The starting design is a 65-residue minibinder that lies against a cohesin domain-containing protein from Acidobacteriota, pairing its first strand with a strand of the target.

Target sequence: MTQPAGSTFAVNVLLTGAQNVYSVPLQVSYDPKVLQVVNVSNGGLLSQDGQAVALVHRDDEQSGALQITATRPPGSAGISGQGAVVTLTFMAKASGQSTLTISKGGAKDPSMQSLPVSGAVATVTVQ

Starting binder sequence: SLRPDDWVRVRVLDADGRVIATYEFPFIEVLEVYGERRGDEYTLHLKLRDADGEEWNVTITYRVQ

The predicted pose of the binder on its target:
């Protein structure tokens, strides 16, 4: 996708084929010379039954590593379906190209057992 | 320009996107997040690393309607 320098844009982190998902710890890698993280918000998948979502996040702007854990409330059942786990808002800082990569991704059920996950890669071009 | 610093942030959002609770802690890495519930009171346990590499356990509590 292509964004003008100085613009702000959103990217959804999608989870497809979710079954009994309670918590999603993940890391997003980006090029911090090209992009800046502005916001991390709920994507809707984990709250589709009306439950709240807790977002634990830390952005290492020096390395371009954004750690996120999105979790349903403790004691909640897992959710099944597909959709956005989180929505990330970036600012395009400078001309260049950045790959967005899901690293250290995982999903946990309500007993904190790991679930299969798929990684995702996207490329953002700033002009 | 927004600048993240040495802070781990926790935001609890309801289904409408309203912020129910916000916490910030001076740590550089999130190692583990887990929790338990008692009625309408929710507890999250965070295992966090500080800038010196030491690991800490941090506990927060919030309520949801």
């Amino acid at each position: 996708m292509t964004q003008p320098a100085g613009s702000t844009f959103a990217v959804n982190v999608l989870l497809t084929g979710a079954q009994n998902v309670y918590s999603v710890p993940l890391q997003v890698s980006y090029d911090p010379k090209v992009l800046q993280v502005v916001n991390v918000s709920n994507g809707g998948l984990l709250s589709q039954d009306g439950q709240a979502v807790a977002l634990v996040h830390r952005d290492d702007e020096q390395s371009g590593a954004l750690q996120i854990t999105a979790t349903r409330p403790p004691g909640s059942a897992g959710i099944s379906g597909q959709g956005a786990v989180v929505t990330l808002t970036f600012m395009a800082k400078a001309s260049g190209q950045s790959t967005l990569t899901i690293s250290k991704g995982g999903a946990k059920d309500p007993s904190m057992q790991s679930l299969p996950v798929s990684g995702a890669v996207a490329t953002v071009t700033v002009q | 320009s927004l600048r993240p610093d040495d802070w781990v942030r926790v935001r609890v959002l309801d289904a409408d996107g309203r912020v129910i609770a916000t916490y910030e802690f001076p740590f550089i890495e999130v190692l583990e997040v887990y929790g338990e519930r008692r009625g309408d009171e929710y507890t999250l346990h965070l295992k966090l690393r500080d800038a010196d590499g030491e690991e800490w356990n941090v506990t927060i509590t919030y309520r949801v309607q």

All the structures and binding outcomes here come from computation, not measurement.

On binder strand 1, R9, R11 and L13 form backbone hydrogen bonds with target H57, L55 and V53, while V8, V10 and V12 rest on target R58, V56 and A54. Binder strand 3 reaches target R58, Q67 and T69, and strand 4 meets the target's P73–P74 loop. Each trial makes swaps in the baseline, the best binder so far.

## Trial 1: L2E, E36R

Problem: In what direction, if any, do L2E and E36R move predicted binding?

Solution: It stays about level, and neither swap is kept. Binder loop position 2 has no lasting target contact either way, and position 36 on strand 3 only grazes target P74. Such peripheral sites plausibly tolerate a change of charge.

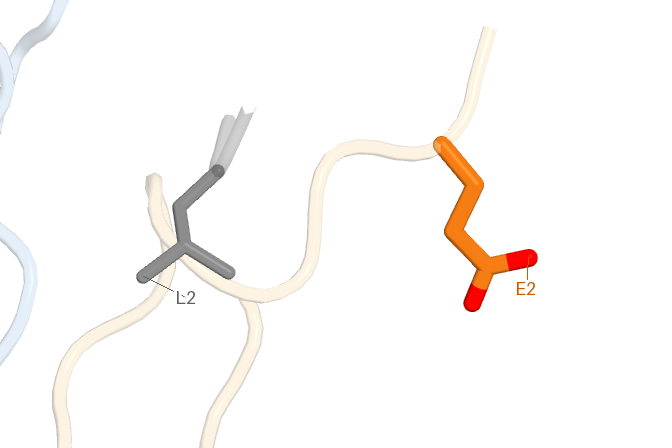
L2E, with no target residue near enough to draw; close-ups show old side chains in gray, new ones in orange and target residues in blue. These views use one predicted model apiece and draw its polar contacts as dashes; a bond that most other predictions lack is treated as absent in the text.

## Trial 2: Y62L

Problem: Up, down, or flat: predicted binding after Y62L?

Solution: Down. Binder Y62, on strand 5, only brushes target A54, P73 and P74, yet the leucine variant cannot be placed reliably. The ring may support the binder's fold, but its slight contacts do not explain the loss.

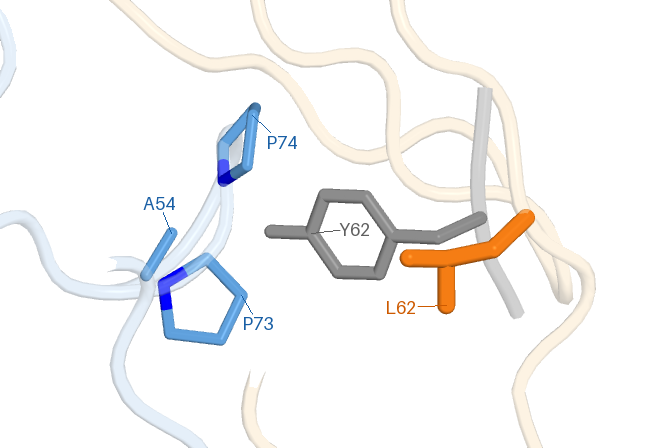
Y62L beside target A54, P73 and P74.

## Trial 3: A15P, V33L

Problem: Do A15P and V33L reduce the binder's affinity?

Solution: Yes, predicted affinity decreases. In the baseline, loop residue A15 rests on target G50, and V33 on strand 3 meets target V56 and T69. The variant's position is uncertain. Proline could strain the loop or leucine could crowd the interface; this trial cannot separate the two.

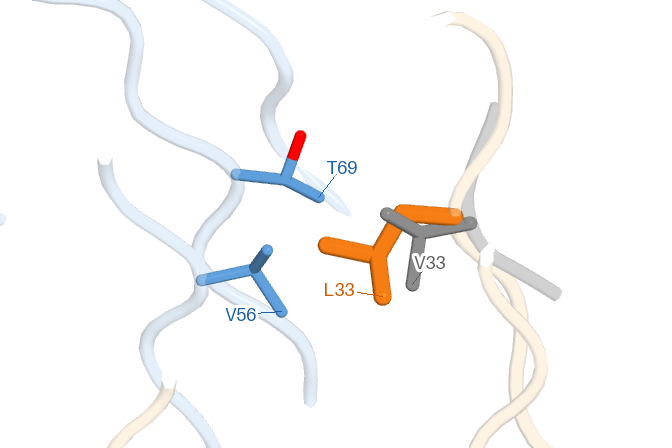
V33L beside target V56 and T69.

## Trial 4: I28V

Problem: Does I28V compromise binding relative to the baseline?

Solution: No, it is predicted to roughly match the baseline, which stays. Either residue on binder strand 3 lies against target R58 and hydrogen-bonds to it through the backbone, so isoleucine's extra carbon seems dispensable.

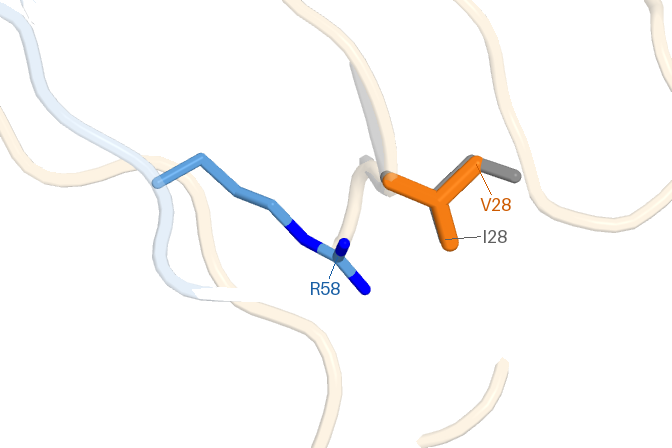
I28V beside target R58.

## Trial 5: D6N, E29K, E36W

Problem: Does the variant with D6N, E29K and E36W hold the target more tightly?

Solution: Seemingly not; its predicted grip loosens, and no clear bound arrangement emerges. D6N removes the binder loop's charge that pairs with target R58. On strand 3, E29K reverses a charge near target Q67, and E36W adds bulk near target P74. Any of them could contribute.

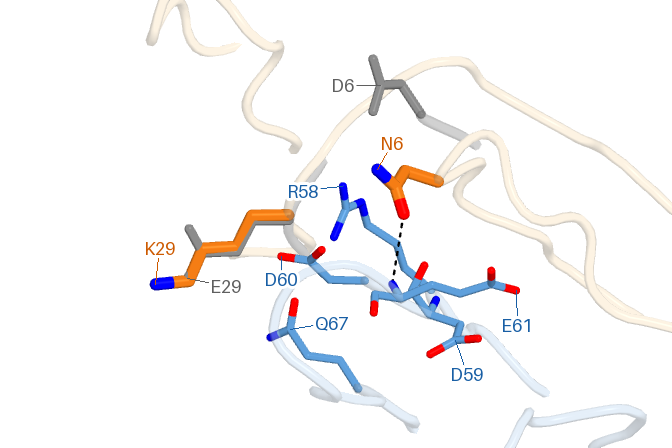
D6N and E29K with target R58, D59, D60, E61 and Q67.

## Trial 6: E29V

Problem: Which way, if any, does E29V move predicted binding?

Solution: Downward, with no dependable placement. Binder E29 hardly meets target Q67, so contacts offer little explanation. Both this swap and E29K remove a negative charge, which may matter to the binder's own structure.

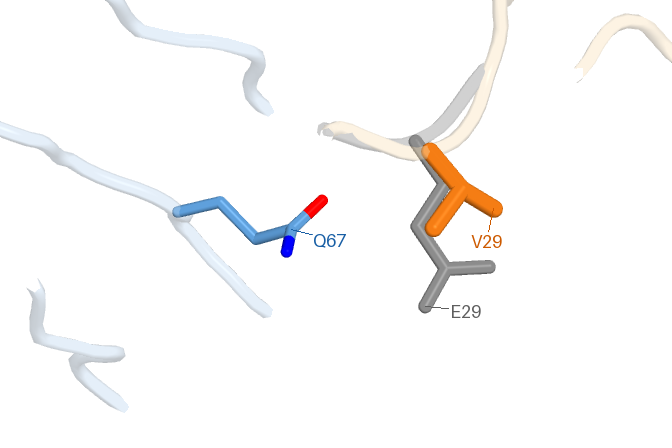
E29V beside target Q67.

## Trial 7: L2E, R11M, V12A

Problem: Is binding up, down, or flat after L2E, R11M and V12A?

Solution: Down, by prediction, and the complex is left uncertain. Binder R11 hydrogen-bonds to target N39 and the backbone of target V40, which methionine's side chain cannot reproduce. V12A leaves less surface to cover target A54. Since L2E is tolerated in trial 1, these strand 1 swaps are the likelier causes.

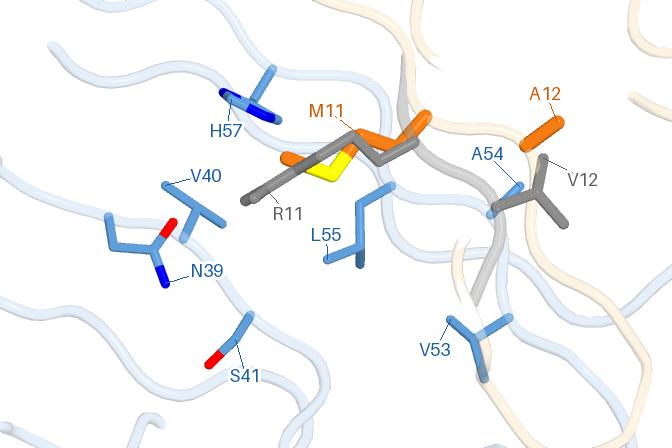
R11M and V12A with target N39, V40, A54 and L55.

## Trial 8: D6S

Problem: Does D6S reduce affinity for the target?

Solution: No, predicted affinity seems steady, and the baseline stands. Binder position 6 trades its salt bridge with target R58 for a backbone hydrogen bond, while binder R11 loses its bond to target N39 and settles against target H57. The salt bridge appears replaceable.

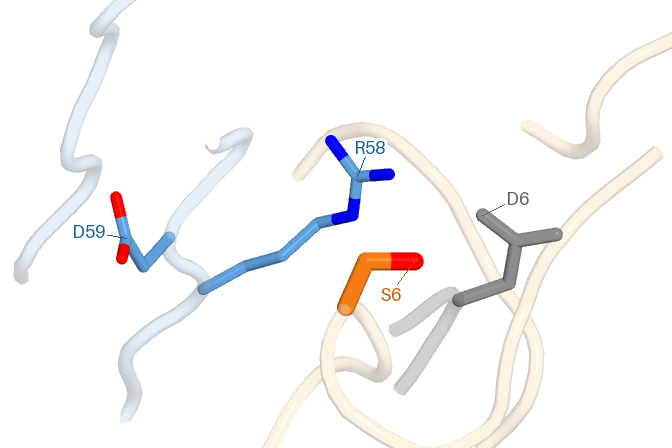
D6S beside target R58 and D59.

## Trial 9: W7Y, R37A

Problem: Do W7Y and R37A compromise binding?

Solution: No, they bring a predicted improvement, and both enter the baseline. Binder loop position 7 skims target H57 and R58 with either ring. On strand 3, R37 leans on target P74, which alanine scarcely reaches. The contacts do not explain the gain, and neither swap can claim it alone.

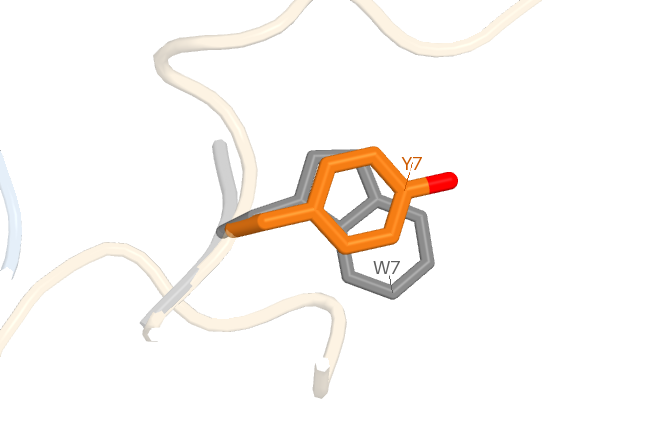
W7Y, with no target residue near enough to draw.

## Trial 10: R11K, I28W, A37I

Problem: Does the binder hold on more tightly with R11K, I28W and A37I?

Solution: Seemingly not; its modelled grip loosens greatly, leaving no trustworthy placement. Lysine lacks the branched hydrogen-bonding tip that arginine offers target N39, tryptophan may crowd target R58, and isoleucine adds bulk near target P74. Their separate effects are unknown.

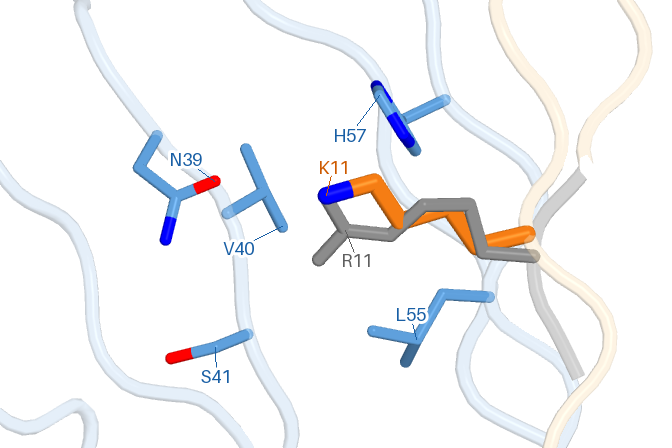
R11K with target N39, V40, S41, L55 and H57.

## Trial 11: R9D, A15R, F27H

Problem: In what direction, if any, do R9D, A15R and F27H move predicted binding?

Solution: Downward, with the bound position unresolved. Binder R9 pairs with and lies against target H57, and aspartate, a poor strand former, may weaken that pairing. The loop swaps could also matter: A15R adds a long chain by target G50, and F27H changes a ring on the fringe of target R58.

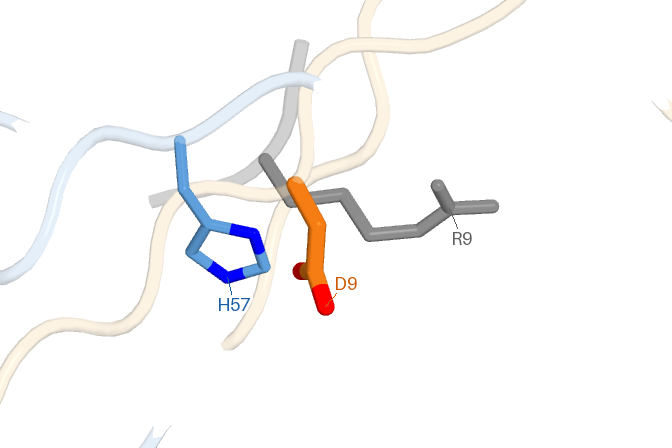
R9D beside target H57.

## Trial 12: Y42R

Problem: Up, down, or flat: predicted binding after Y42R?

Solution: Up, by a large margin, and Y42R joins the baseline. On binder strand 4, arginine preserves tyrosine's packing against target P73 and P74 and adds a hydrogen bond to the latter's backbone. Binder V64 also shifts from target A52 to target P73. Arginine probably suits this loop because its hydrocarbon stem covers the proline rings while its tip donates to a carbonyl oxygen.

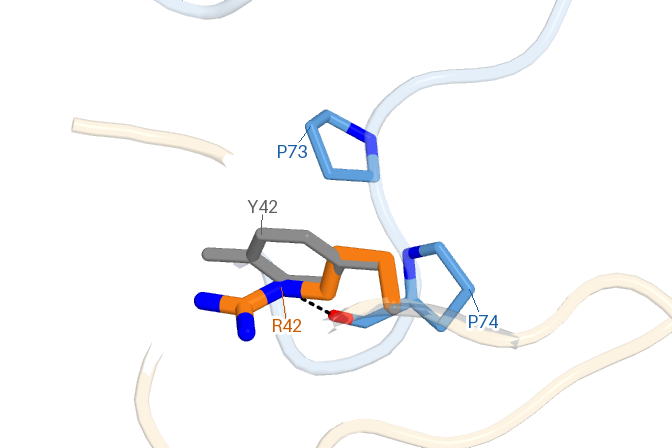
Y42R beside target P73 and P74.

## Trial 13: V12F

Problem: Does V12F reduce the binder's affinity?

Solution: Yes, predicted affinity falls sharply. Phenylalanine still sits on target A54, but binder R42 loses its contact with target P73. A large ring in the paired strand may disturb the fit nearby, and added packing by binder R11 and L13 does not compensate.

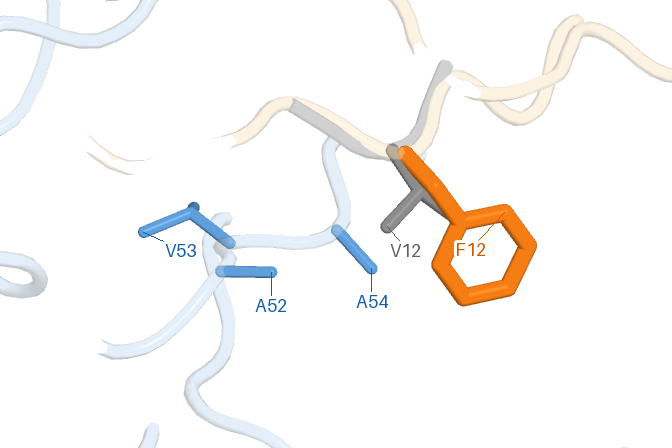
V12F beside target A52, V53 and A54.

## Trial 14: D5S, V12F, V64I

Problem: Do D5S, V12F and V64I compromise binding relative to the baseline?

Solution: Yes, predicted binding suffers, and the set is dropped. Binder F12 stays on target A54, but position 64 leaves target P73 and binder L44 leaves target P74. The loop swap D5S looks locally helpful, removing a negative charge near target D60 and adding a backbone bond with target D59. Given trial 13, V12F is the main suspect.

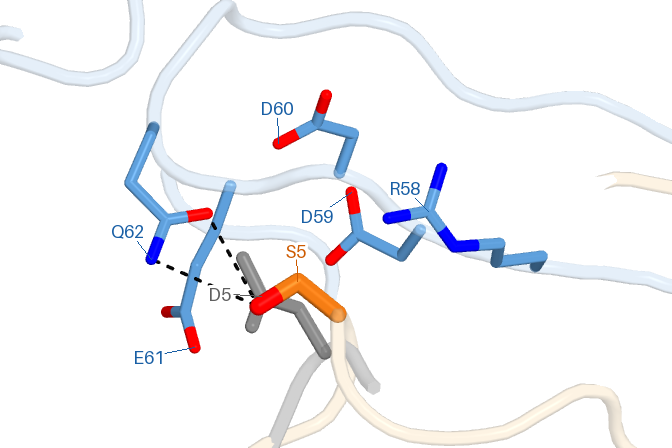
D5S beside target R58 through Q62.

## Trial 15: D5S, T22E, I28T

Problem: Does the variant with D5S, T22E and I28T hold the target more tightly?

Solution: By prediction, yes, and all three swaps carry forward. Binder S5 again avoids the like charge of target D60 and pairs its backbone with target D59. T22E, on strand 2, makes no steady contact, and I28T retains the packing and backbone bond with target R58. Binder P4 and V30 gain packing on target E61 and Q67, respectively. Relief of repulsion is a plausible reason, although no trial isolates D5S.

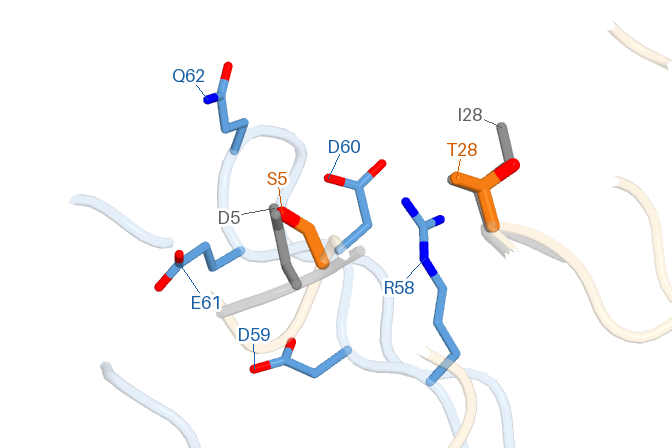
D5S and I28T beside target R58 through Q62.

## Trial 16: V12F

Problem: On this baseline, which way, if any, does V12F move predicted binding?

Solution: Steeply downward. The binder adopts a different pose, and position 12, formerly on target A54, has no stable target contact. The original arrangement seems to have too little room for the ring.

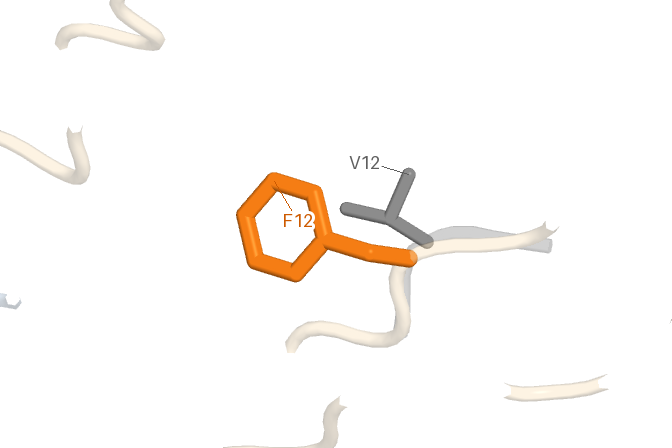
V12F, with no target residue near enough to draw.

## Trial 17: R9V, L44W

Problem: Up, down, or flat: binding after R9V and L44W?

Solution: Far down in the prediction, with no convincing complex. R9V shortens the side chain lying on target H57, and L44W puts a bulky ring where binder strand 4 meets target P74. Lost packing, crowding or both could be responsible.

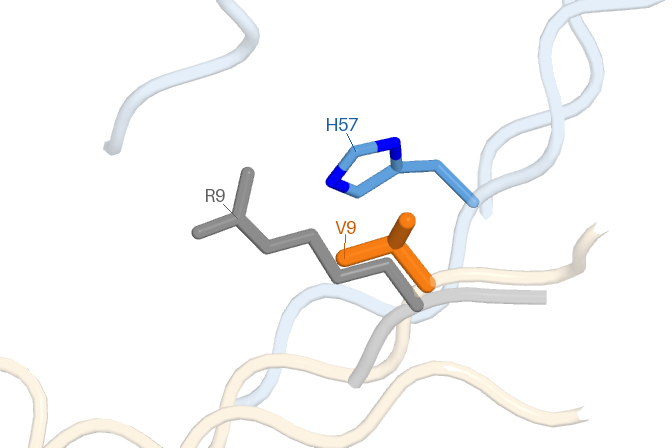
R9V beside target H57.

## Trial 18: V64I

Problem: Does V64I reduce affinity for the target?

Solution: No, computed affinity seems steady, and the baseline keeps valine. Both side chains touch target P73 from the binder's tail, which apparently has room for either. A new salt bridge between binder R3 and target E61 brings no clear benefit.

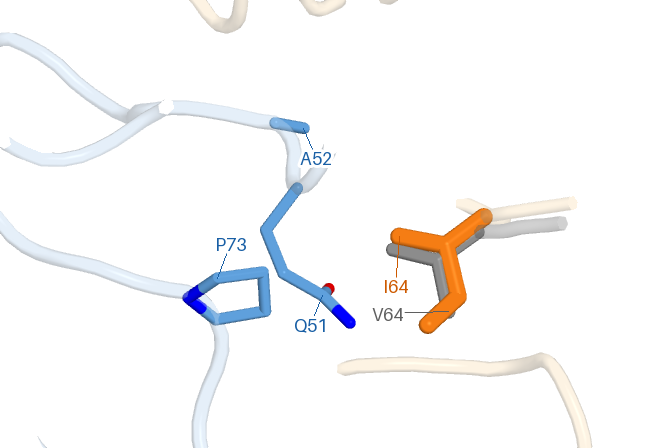
V64I beside target Q51, A52 and P73.

## Trial 19: V33L

Problem: Does V33L compromise binding relative to the baseline?

Solution: Yes, predicted binding is severely compromised. Leucine keeps contact with target T69 but loses target V56. Binder V30 also loses its packing on target V56 and Q67 and its backbone bond to the latter. The longer side chain probably displaces this part of strand 3, which may also account for trial 3.

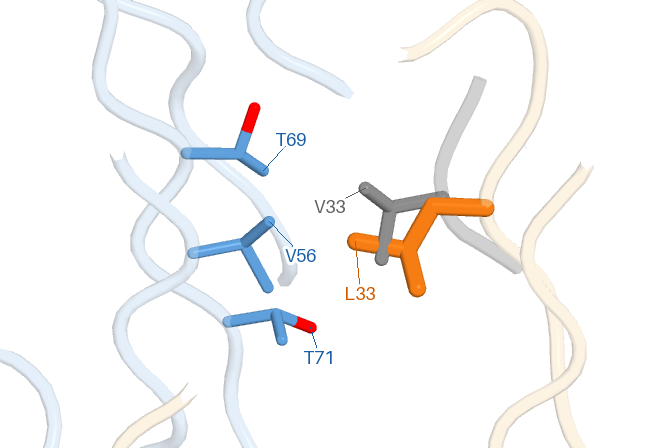
V33L beside target V56, T69 and T71.

## The resulting design

The best design is the baseline from trial 15. It carries D5S, W7Y, T22E, I28T, R37A and Y42R, and is predicted to bind far better than the start, with a confidently modelled interface.

Final binder sequence: SLRPSDYVRVRVLDADGRVIAEYEFPFTEVLEVYGEARGDERTLHLKLRDADGEEWNVTITYRVQ

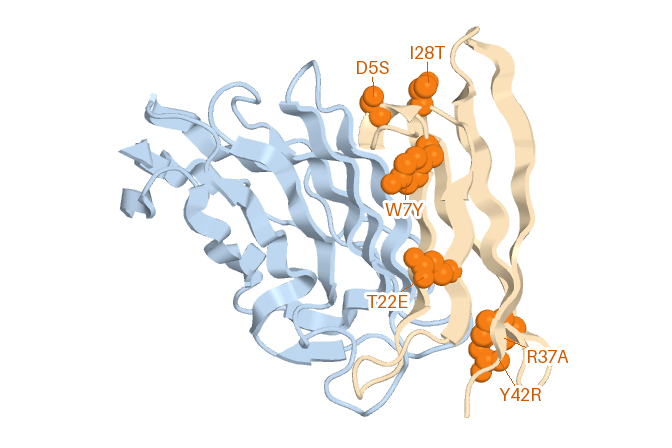
The final complex, with the target pale blue, the binder pale orange and side chains that differ from the start as orange spheres.

## What this target wants

The predictions favor a binder strand paired with target V53, L55 and H57, with compact valines at binder positions 10, 12, 30 and 33 covering target A54, V56, Q67 and T69. Binder R9 and R11 are worth retaining, although they are only ever replaced alongside other swaps.

At the target's P73–P74 loop, the predictions favor arginine at binder position 42, which both packs and donates a hydrogen bond, with L44 and Y62 beside it. Near target D59 and D60, a small neutral residue such as serine seems suitable at binder position 5. Binder position 28 accepts isoleucine, valine or threonine against target R58.

The clearest predicted hazard is added bulk in the closely fitted center, as with V12F and V33L. E29V and Y62L are also best avoided: even residues with little direct contact can matter to predicted binding.